Mutating a minibinder against a bacterial cytoplasmic protein

A loop histidine, just along the chain from a pair of methionines, is the most distinctive residue of this site. The target is a bacterial cytoplasmic protein, possibly a single domain of it, and the binder is a 70-residue minibinder. All structures and binding outcomes here are predictions, with no measurements behind them.

Target sequence: MEKKILFYGMTKEKMCFNHILLNALDLSEAGFEVKIIFEGGSVTLVENFEKENTGPYKKVKEKGLIAGICFACSKALGVLEANEKSGLPLLNDMMGHAGIKKYAEEGYEIISM

Starting binder: GRRLRREFRRNYREAMRVIDENFRGSDDYENLRLYARIMRQAFRRDPDDEGLAAAFRSFLEGVQAEARRR

Predicted starting complex, target first:
Amino acid sequence: MEKKILFYGMTKEKMCFNHILLNALDLSEAGFEVKIIFEGGSVTLVENFEKENTGPYKKVKEKGLIAGICFACSKALGVLEANEKSGLPLLNDMMGHAGIKKYAEEGYEIISM
Amino acid sequence: GRRLRREFRRNYREAMRVIDENFRGSDDYENLRLYARIMRQAFRRDPDDEGLAAAFRSFLEGVQAEARRR
């Protein structure tokens, strides 16, 4: 059985989120199916990651591992316009938030950080 | 700190109450509860995270609005 991991990223701390990105790359290289969602306070990190466009963020995005950014969190935290510019999906499938239902149904293990 | 923690706990209890009272028969019930628990766990790791608290308030408002439509 192939292992499937969703990183449901919550931390607003850039250094901590970089650990999520590094683990996602490591697991993807080991053959896991990996997805990342920016949720909660982490939605405020996307603009800076996009501007720098370096390190693990760049590689993760190039590999298509980022499922998207929570729409409602982006709006609530005042970064919706900036996150729209990222080209990443703004996820709103759970009352405006990025839901986990489809990943749970598809057998993903959900890791929140 | 202490103020944000009290606010989050209040909102968490209200969200779970609204979910249990209005969504128990819905296909979304278990996933709404799971999302709320994930947010609570994340907040416990960083109880000074004002952004996470605001995101959860937005979630509570969403479940309340959906409950009124039902």
């Amino acid at each position: 059985m192939e292992k499937k991991i969703l990183f449901y990223g919550m931390t607003k701390e850039k250094m901590c989120f970089n650990h999520i990105l590094l683990n996602a790359l490591d697991l993807s290289e080991a053959g896991f199916e990996v997805k990342i969602i920016f949720e909660g306070g982490s939605v405020t990190l996307v603009e800076n990651f996009e501007k720098e466009n370096t390190g693990p963020y760049k590689k993760v995005k190039e590999k298509g591992l980022i499922a998207g950014i929570c729409f409602a969190c982006s709006k609530a935290l005042g970064v919706l316009e900036a996150n729209e510019k990222s080209g990443l999906p703004l996820l709103n499938d759970m009352m405006g938030h990025a839901g986990i239902k489809k990943y749970a149904e598809e057998g993903y293990e959900i890791i929140s950080m | 700190g202490r103020r944000l923690r009290r606010e989050f706990r209040r909102n968490y209890r209200e969200a779970m109450r609204v979910i249990d009272e209005n969504f128990r028969g819905s296909d979304d019930y278990e996933n709404l509860r799971l999302y709320a628990r994930i947010m609570r766990q994340a907040f416990r790791r960083d109880p000074d995270d004002e952004g996470l608290a605001a995101a959860f308030r937005s979630f509570l408002e969403g479940v309340q609005a959906e409950a009124r439509r039902r």

That histidine is the target's H97, and the methionines are M94 and M95. In the starting model, binder helix 2 runs from the target's K101 and I100, past Y8 and E39, to M10. The binder loop that follows lies beside target K12, and helix 3 returns across target C73, H97 and M95. Mutations are always in the binder. Each variant is built on and compared with the baseline, meaning the best design so far.

1. When D49→S/F59→L/V63→A is introduced into the starting design, predicted binding declines. Originally, loop residue D49 rests against target K12, while on helix 3 F59 meets target M94 and H97, and V63 meets target M95. Smaller side chains may cover these residues less well, but the variant cannot be placed reliably on the target, and no single mutation can be blamed. The baseline stays.

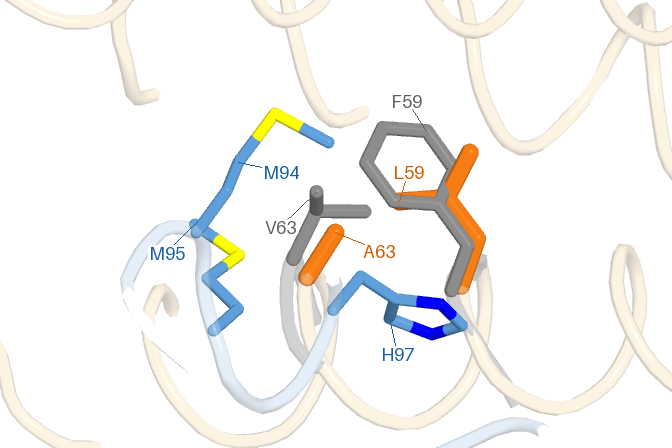
F59→L and V63→A beside target M94, M95 and H97, with old side chains in gray, new ones in orange and target residues in blue. Each close-up shows one of several predicted models, with close polar atoms joined by dashes; some don't hold up in repeat predictions, and the text doesn't count them.

2. A42→H likely favors complex formation, according to the prediction. Alanine at this helix 2 position reaches only target M10. Histidine keeps that contact and extends to M113 on a target strand, so its ring probably fills space that a methyl group leaves open. H42 is carried forward.

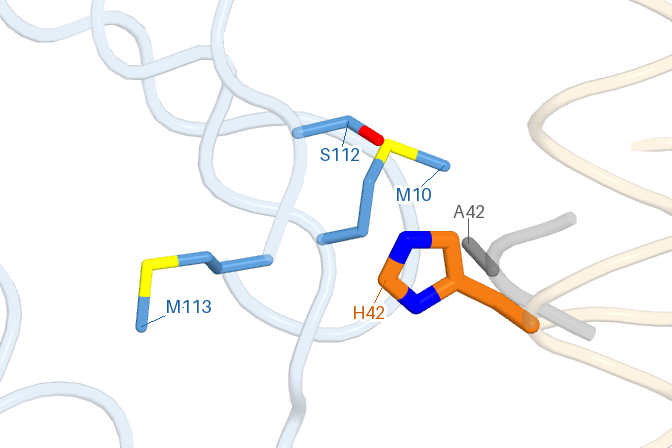
A42→H with target M10, S112 and M113.

3. Modelled binding under Y35→K is impaired. From helix 2, the tyrosine lies against target Y8, E39 and M94 and hydrogen-bonds to E39 and H97. Lysine finds partners of its own in the target: a salt bridge with E39, hydrogen bonds to Y8 and the A98 backbone, and contact with M94 and H97. Even so, a flexible, charged chain apparently suits this pocket less than a rigid ring with a hydroxyl. Y35 stays.

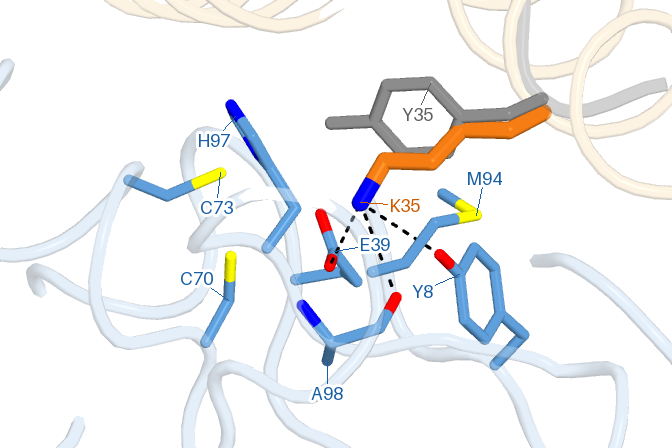
Y35→K among target Y8, E39, M94, H97 and A98.

4. Y35→F/D49→N seems to diminish predicted affinity. Phenylalanine lacks the hydroxyl that bonds to target E39 and H97, and asparagine removes the negative charge near target K12. Either loss could matter, but with no dependable model of this complex, the new contacts are unknown. Neither mutation is kept.

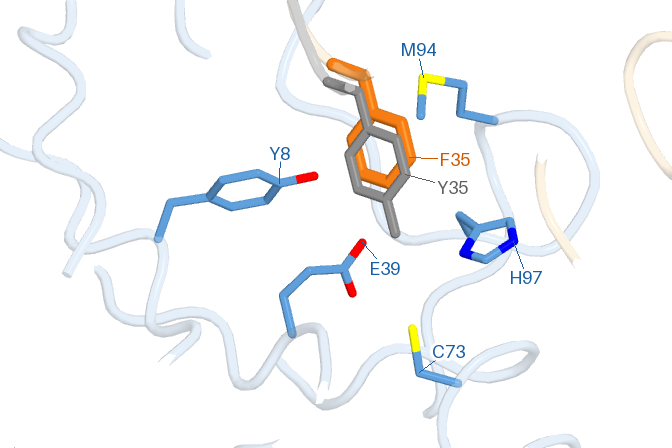
Y35→F among target Y8, E39, C73, M94 and H97.

5. For variant E66→S, computed affinity is similar to the baseline's. Both side chains touch target M95 from helix 3, which suggests that this contact does not need glutamate's charge or length. Binder I38 also loses its contact with target M10, at no evident net cost. The baseline keeps E66.

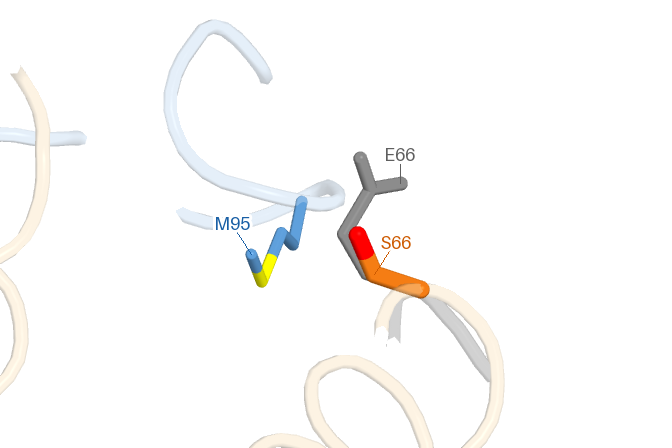
E66→S next to target M95.

6. When Y35→R/S58→T/E66→T goes into the baseline, predicted binding declines sharply, and no trustworthy bound arrangement emerges. Beforehand, S58 only grazes target A72 and H97, and E66 touches target M95. Replacing the far more engaged Y35 with a long, charged residue is the likeliest cause, though this variant does not isolate it. All three mutations are dropped.

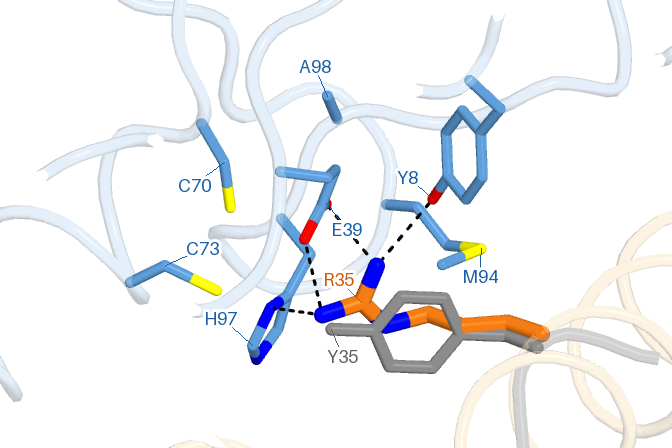
Y35→R among target Y8, E39, M94, H97 and A98.

7. N31→Q is predicted to favor complex formation strongly. On helix 2, asparagine simply leans against target I100 and K101. Glutamine, longer by one methylene, hydrogen-bonds to the backbone of both and lies against target M94 and K101. The extra reach probably brings the amide within range of main-chain groups, which are less mobile partners than surface side chains. Q31 joins H42 in the baseline.

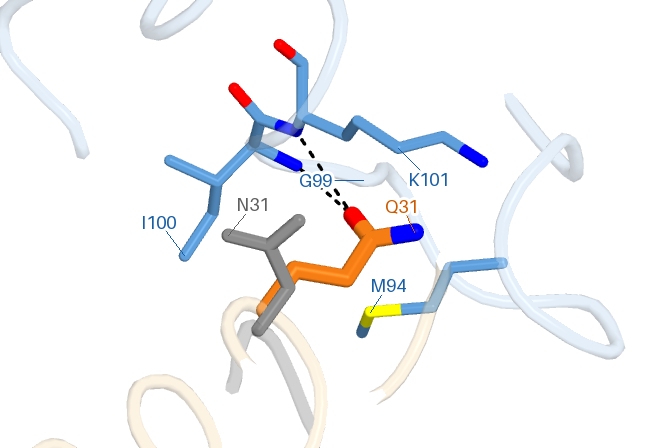
N31→Q with target M94, G99, I100 and K101.

8. Computed binding under D27→E/L34→N/A54→G is severely impaired. Position 27 still only skims target K101, and position 54 does the same at target A76. The clearest change is on helix 2, where L34 covers target I100 but asparagine holds no lasting contact. Losing that hydrophobic pairing plausibly hurts, and glycine may also loosen helix 3. New contacts from Q31 to target G99 and from A55 to target C73 do not compensate, and the baseline stands.

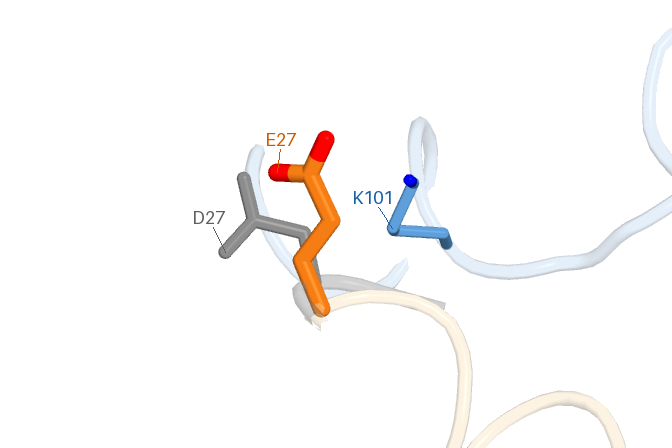
D27→E next to target K101.

9. Q31→Y/S58→Y seems to diminish affinity in the model. Y31 touches target K101 and A104 but gives up glutamine's backbone hydrogen bonds. Y58 trades a hydrogen bond to target H97 for contact with A72 and H97. Elsewhere, binder A55 gains target C73, while M39 and D49 part from target M10 and K12 respectively, so the bulky rings may shift the binder. Neither is retained.

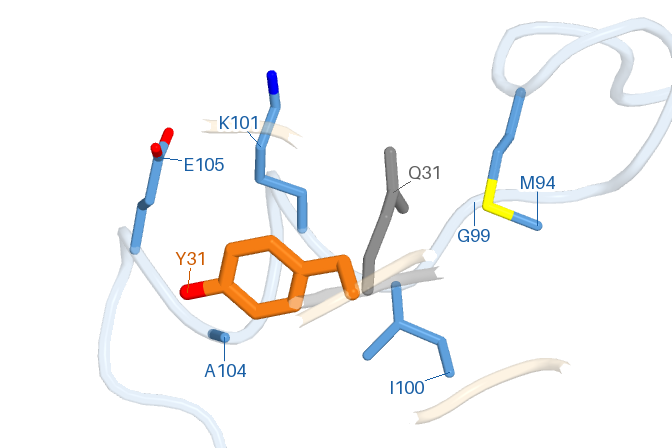
Q31→Y with target M94, I100, K101 and A104.

10. Variant Y35→M has much lower predicted affinity than the baseline. Methionine keeps only the contact with target M94, losing Y8 and the hydrogen bonds to E39 and H97. Binder M39 also leaves target M10, although Q31 gains contact with target I100. As a single mutation, this is good evidence that hydrophobicity alone is not enough at position 35. The tyrosine remains.

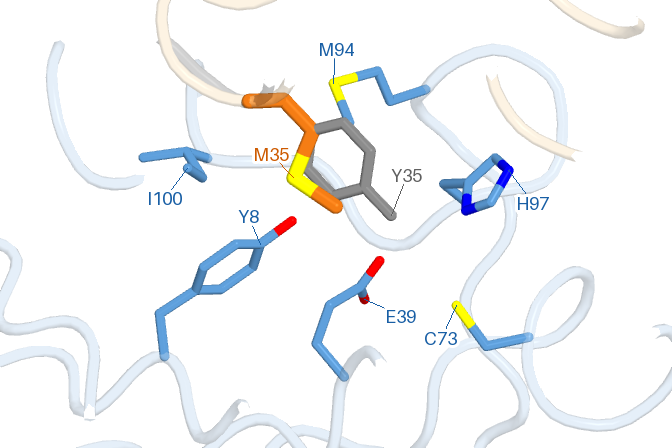
Y35→M among target Y8, E39, M94, H97 and I100.

11. When D27→S/H42→A is introduced, modelled binding declines. S27 gains a hydrogen bond to target K101 from the loop before helix 2. In the current baseline, H42 touches target M10 and M113 and hydrogen-bonds to S112, and alanine retains only M10. The bond from binder S58 to target H97 also goes. Undoing variant 2 is the probable cost, and the baseline is unchanged.

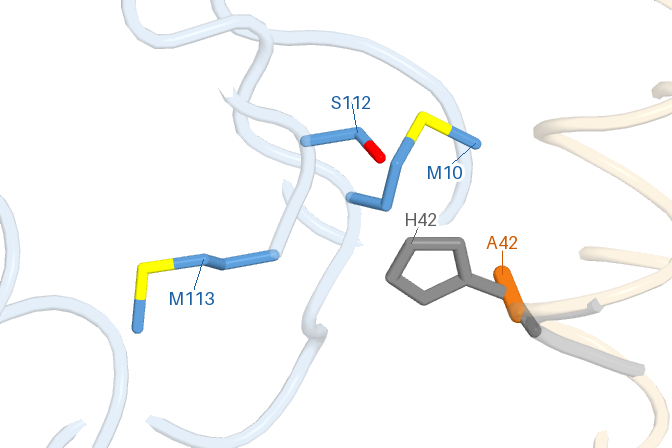
H42→A with target M10, S112 and M113.

12. D27→S/Q31→E/S58→I is expected to disfavor complex formation heavily. S27 only brushes target K101 this time, and E31 makes the same contacts as glutamine, so contacts at those positions do not explain the drop. I58 exchanges the hydrogen bond to target H97 for contact with A76. A backbone hydrogen bond with target H97 passes from binder F59 to A55, and M39 and D49 lose target M10 and K12. A charge beside the target backbone or a branched residue at 58 could be responsible. None is kept.

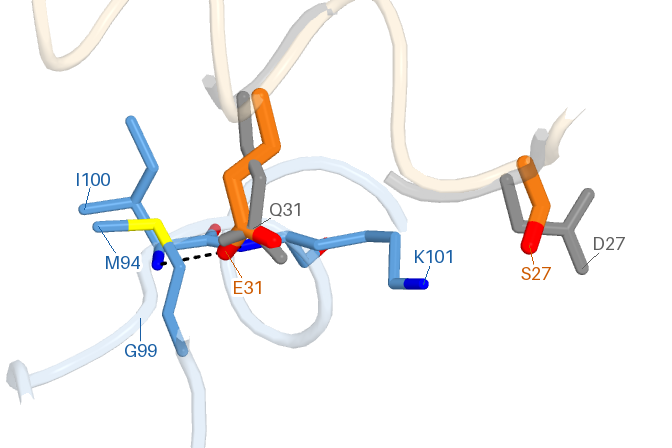
Q31→E and D27→S with target M94, G99, I100 and K101.

13. Predicted binding under D49→G is greatly impaired. Aspartate sits against target K12, whereas glycine makes no persistent contact, and binder S58 loses its bond to target H97. The acid probably offers useful charge complementarity, and glycine may also make the loop between helices 2 and 3 too flexible. D49 stays.

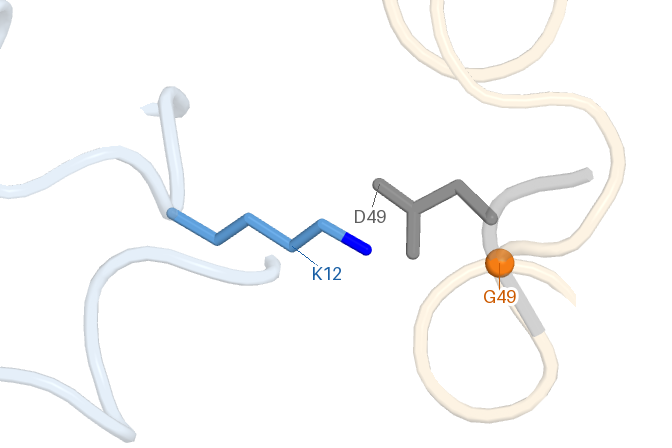
D49→G next to target K12.

14. H42→Q seems to diminish computed affinity. Like alanine, glutamine touches target M10 but misses M113 and the hydrogen bond to S112. Binder D46 also ends up near the like-charged target E13, and the bond from S58 to target H97 is lost. Being able to hydrogen-bond appears insufficient here without the ring's shape. H42 is retained.

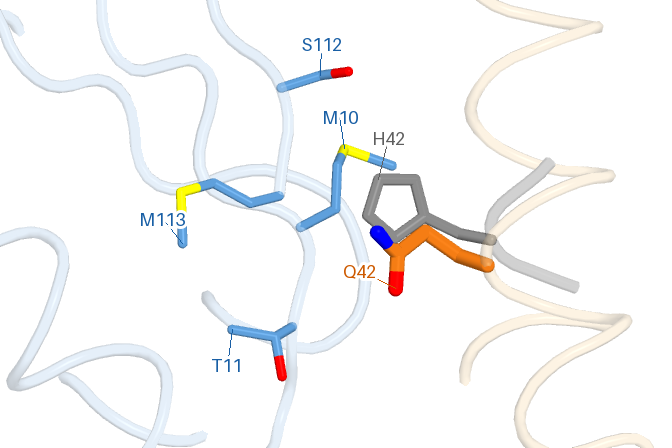
H42→Q with target M10, T11, S112 and M113.

15. For variant D27→S/A54→L/A55→I, predicted affinity is higher than the baseline's. The two helix 3 alanines hardly reach the target. Now L54 rests on target A76, and I55 fits against target G40, C73 and L77. S27 hydrogen-bonds to target K101, and D49 forms a salt bridge with target K12. The gain comes despite M39 leaving target M10, and H42 and S58 losing their bonds to target S112 and H97. Filling the nonpolar patch is a plausible reason, though the credit cannot be divided. All three mutations are carried forward.

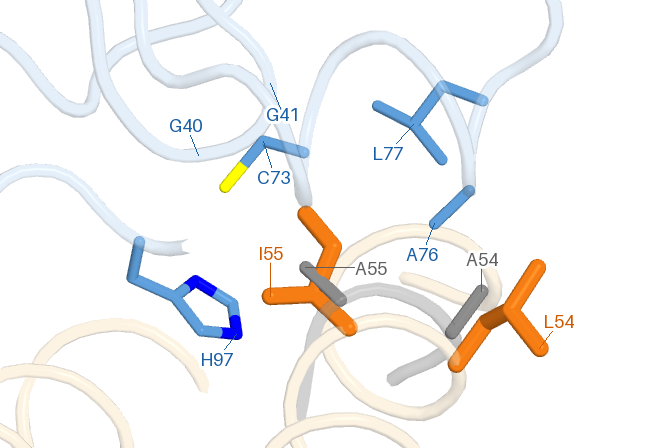
A55→I and A54→L with target G40, C73, A76 and L77.

16. When F59→W/G62→A is added to the baseline, modelled binding improves. Local contacts do not explain it: either ring at 59 lies against target H97, and position 62 stays at the fringe of target M95. Farther off, binder H42 regains its hydrogen bond to target S112. Tryptophan may offer a broader face, and alanine may steady helix 3. Both enter the baseline.

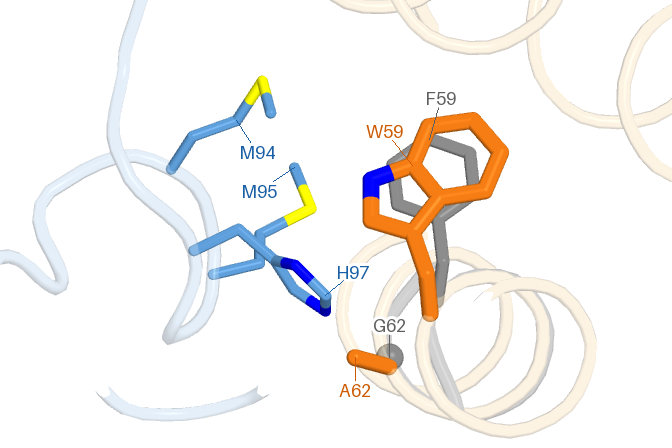
F59→W and G62→A beside target M94, M95 and H97.

17. Under Y35→N/W59→H/A62→Q, computed binding is badly impaired. N35 hydrogen-bonds to target Y8 and touches M94, but loses tyrosine's contacts with target E39, H97 and I100. H59 and Q62 each form a new hydrogen bond to target H97, while D49 loses its salt bridge to target K12 and V63 leaves target M95. The new polar contacts apparently cannot replace what the larger aromatic residues provide. The baseline holds.

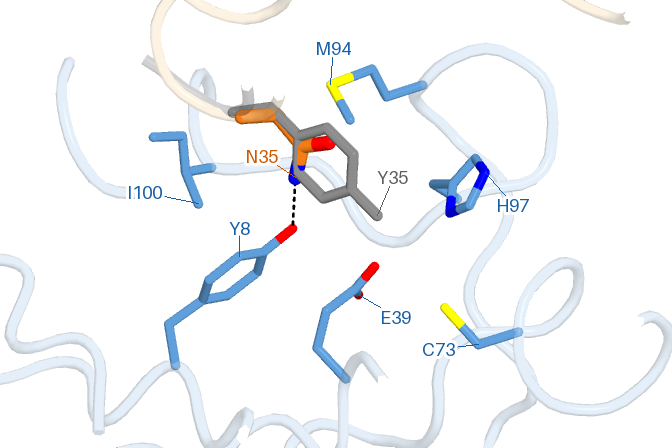
Y35→N among target Y8, E39, M94, H97 and I100.

The best design overall is variant 16, which carries D27→S/N31→Q/A42→H/A54→L/A55→I/F59→W/G62→A. It is predicted to bind far better than the starting design, and its interface is modelled with confidence.

Final binder: GRRLRREFRRNYREAMRVIDENFRGSSDYEQLRLYARIMRQHFRRDPDDEGLALIFRSWLEAVQAEARRR

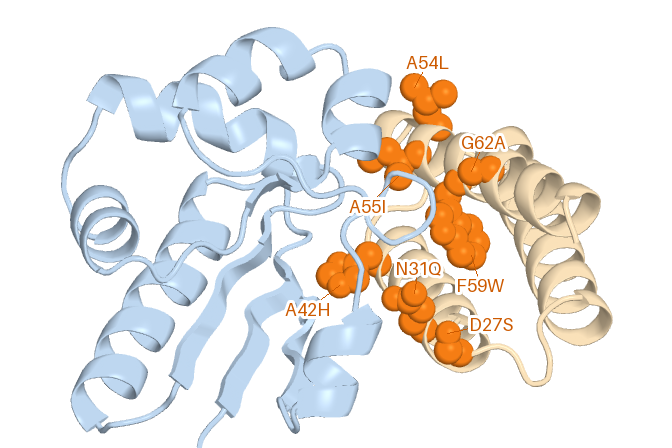
The final complex, with the target in pale blue, the binder in pale orange and side chains that differ from the start as orange spheres.

So what does this target want? On helix 2, the predictions favor tyrosine at 35, with its ring among target Y8, M94 and I100 and its hydroxyl bonded to E39 and H97. They favor glutamine at 31, long enough to reach the backbone of target I100 and K101, and histidine at 42, against target M10, S112 and M113. In the following loop, they favor aspartate at 49 beside target K12. Single mutations support each of these choices.

The remaining preferences come from combined mutations and are less certain: leucine at 34 over target I100, larger aliphatic residues at 54 and 55 toward target C73, A76 and L77, and tryptophan at 59 against target H97, with alanine at 62. In the final model, binder F23, L32, V63 and E66 also surround target M95, S27 and D28 engage target K101, and D46 pairs with target K12. Of these, position 66 accepts serine with little predicted change.

The predictions argue against swapping Y35 for a charged, smaller or purely hydrophobic residue, removing the ring at 42, or putting glycine at 49. Tyrosine or glutamate at 31 and larger residues at 58 fare poorly too, though they appear only in combinations. Adding a hydrogen bond or salt bridge is not enough by itself: the favored designs make their polar contacts while keeping the target's nonpolar surface covered.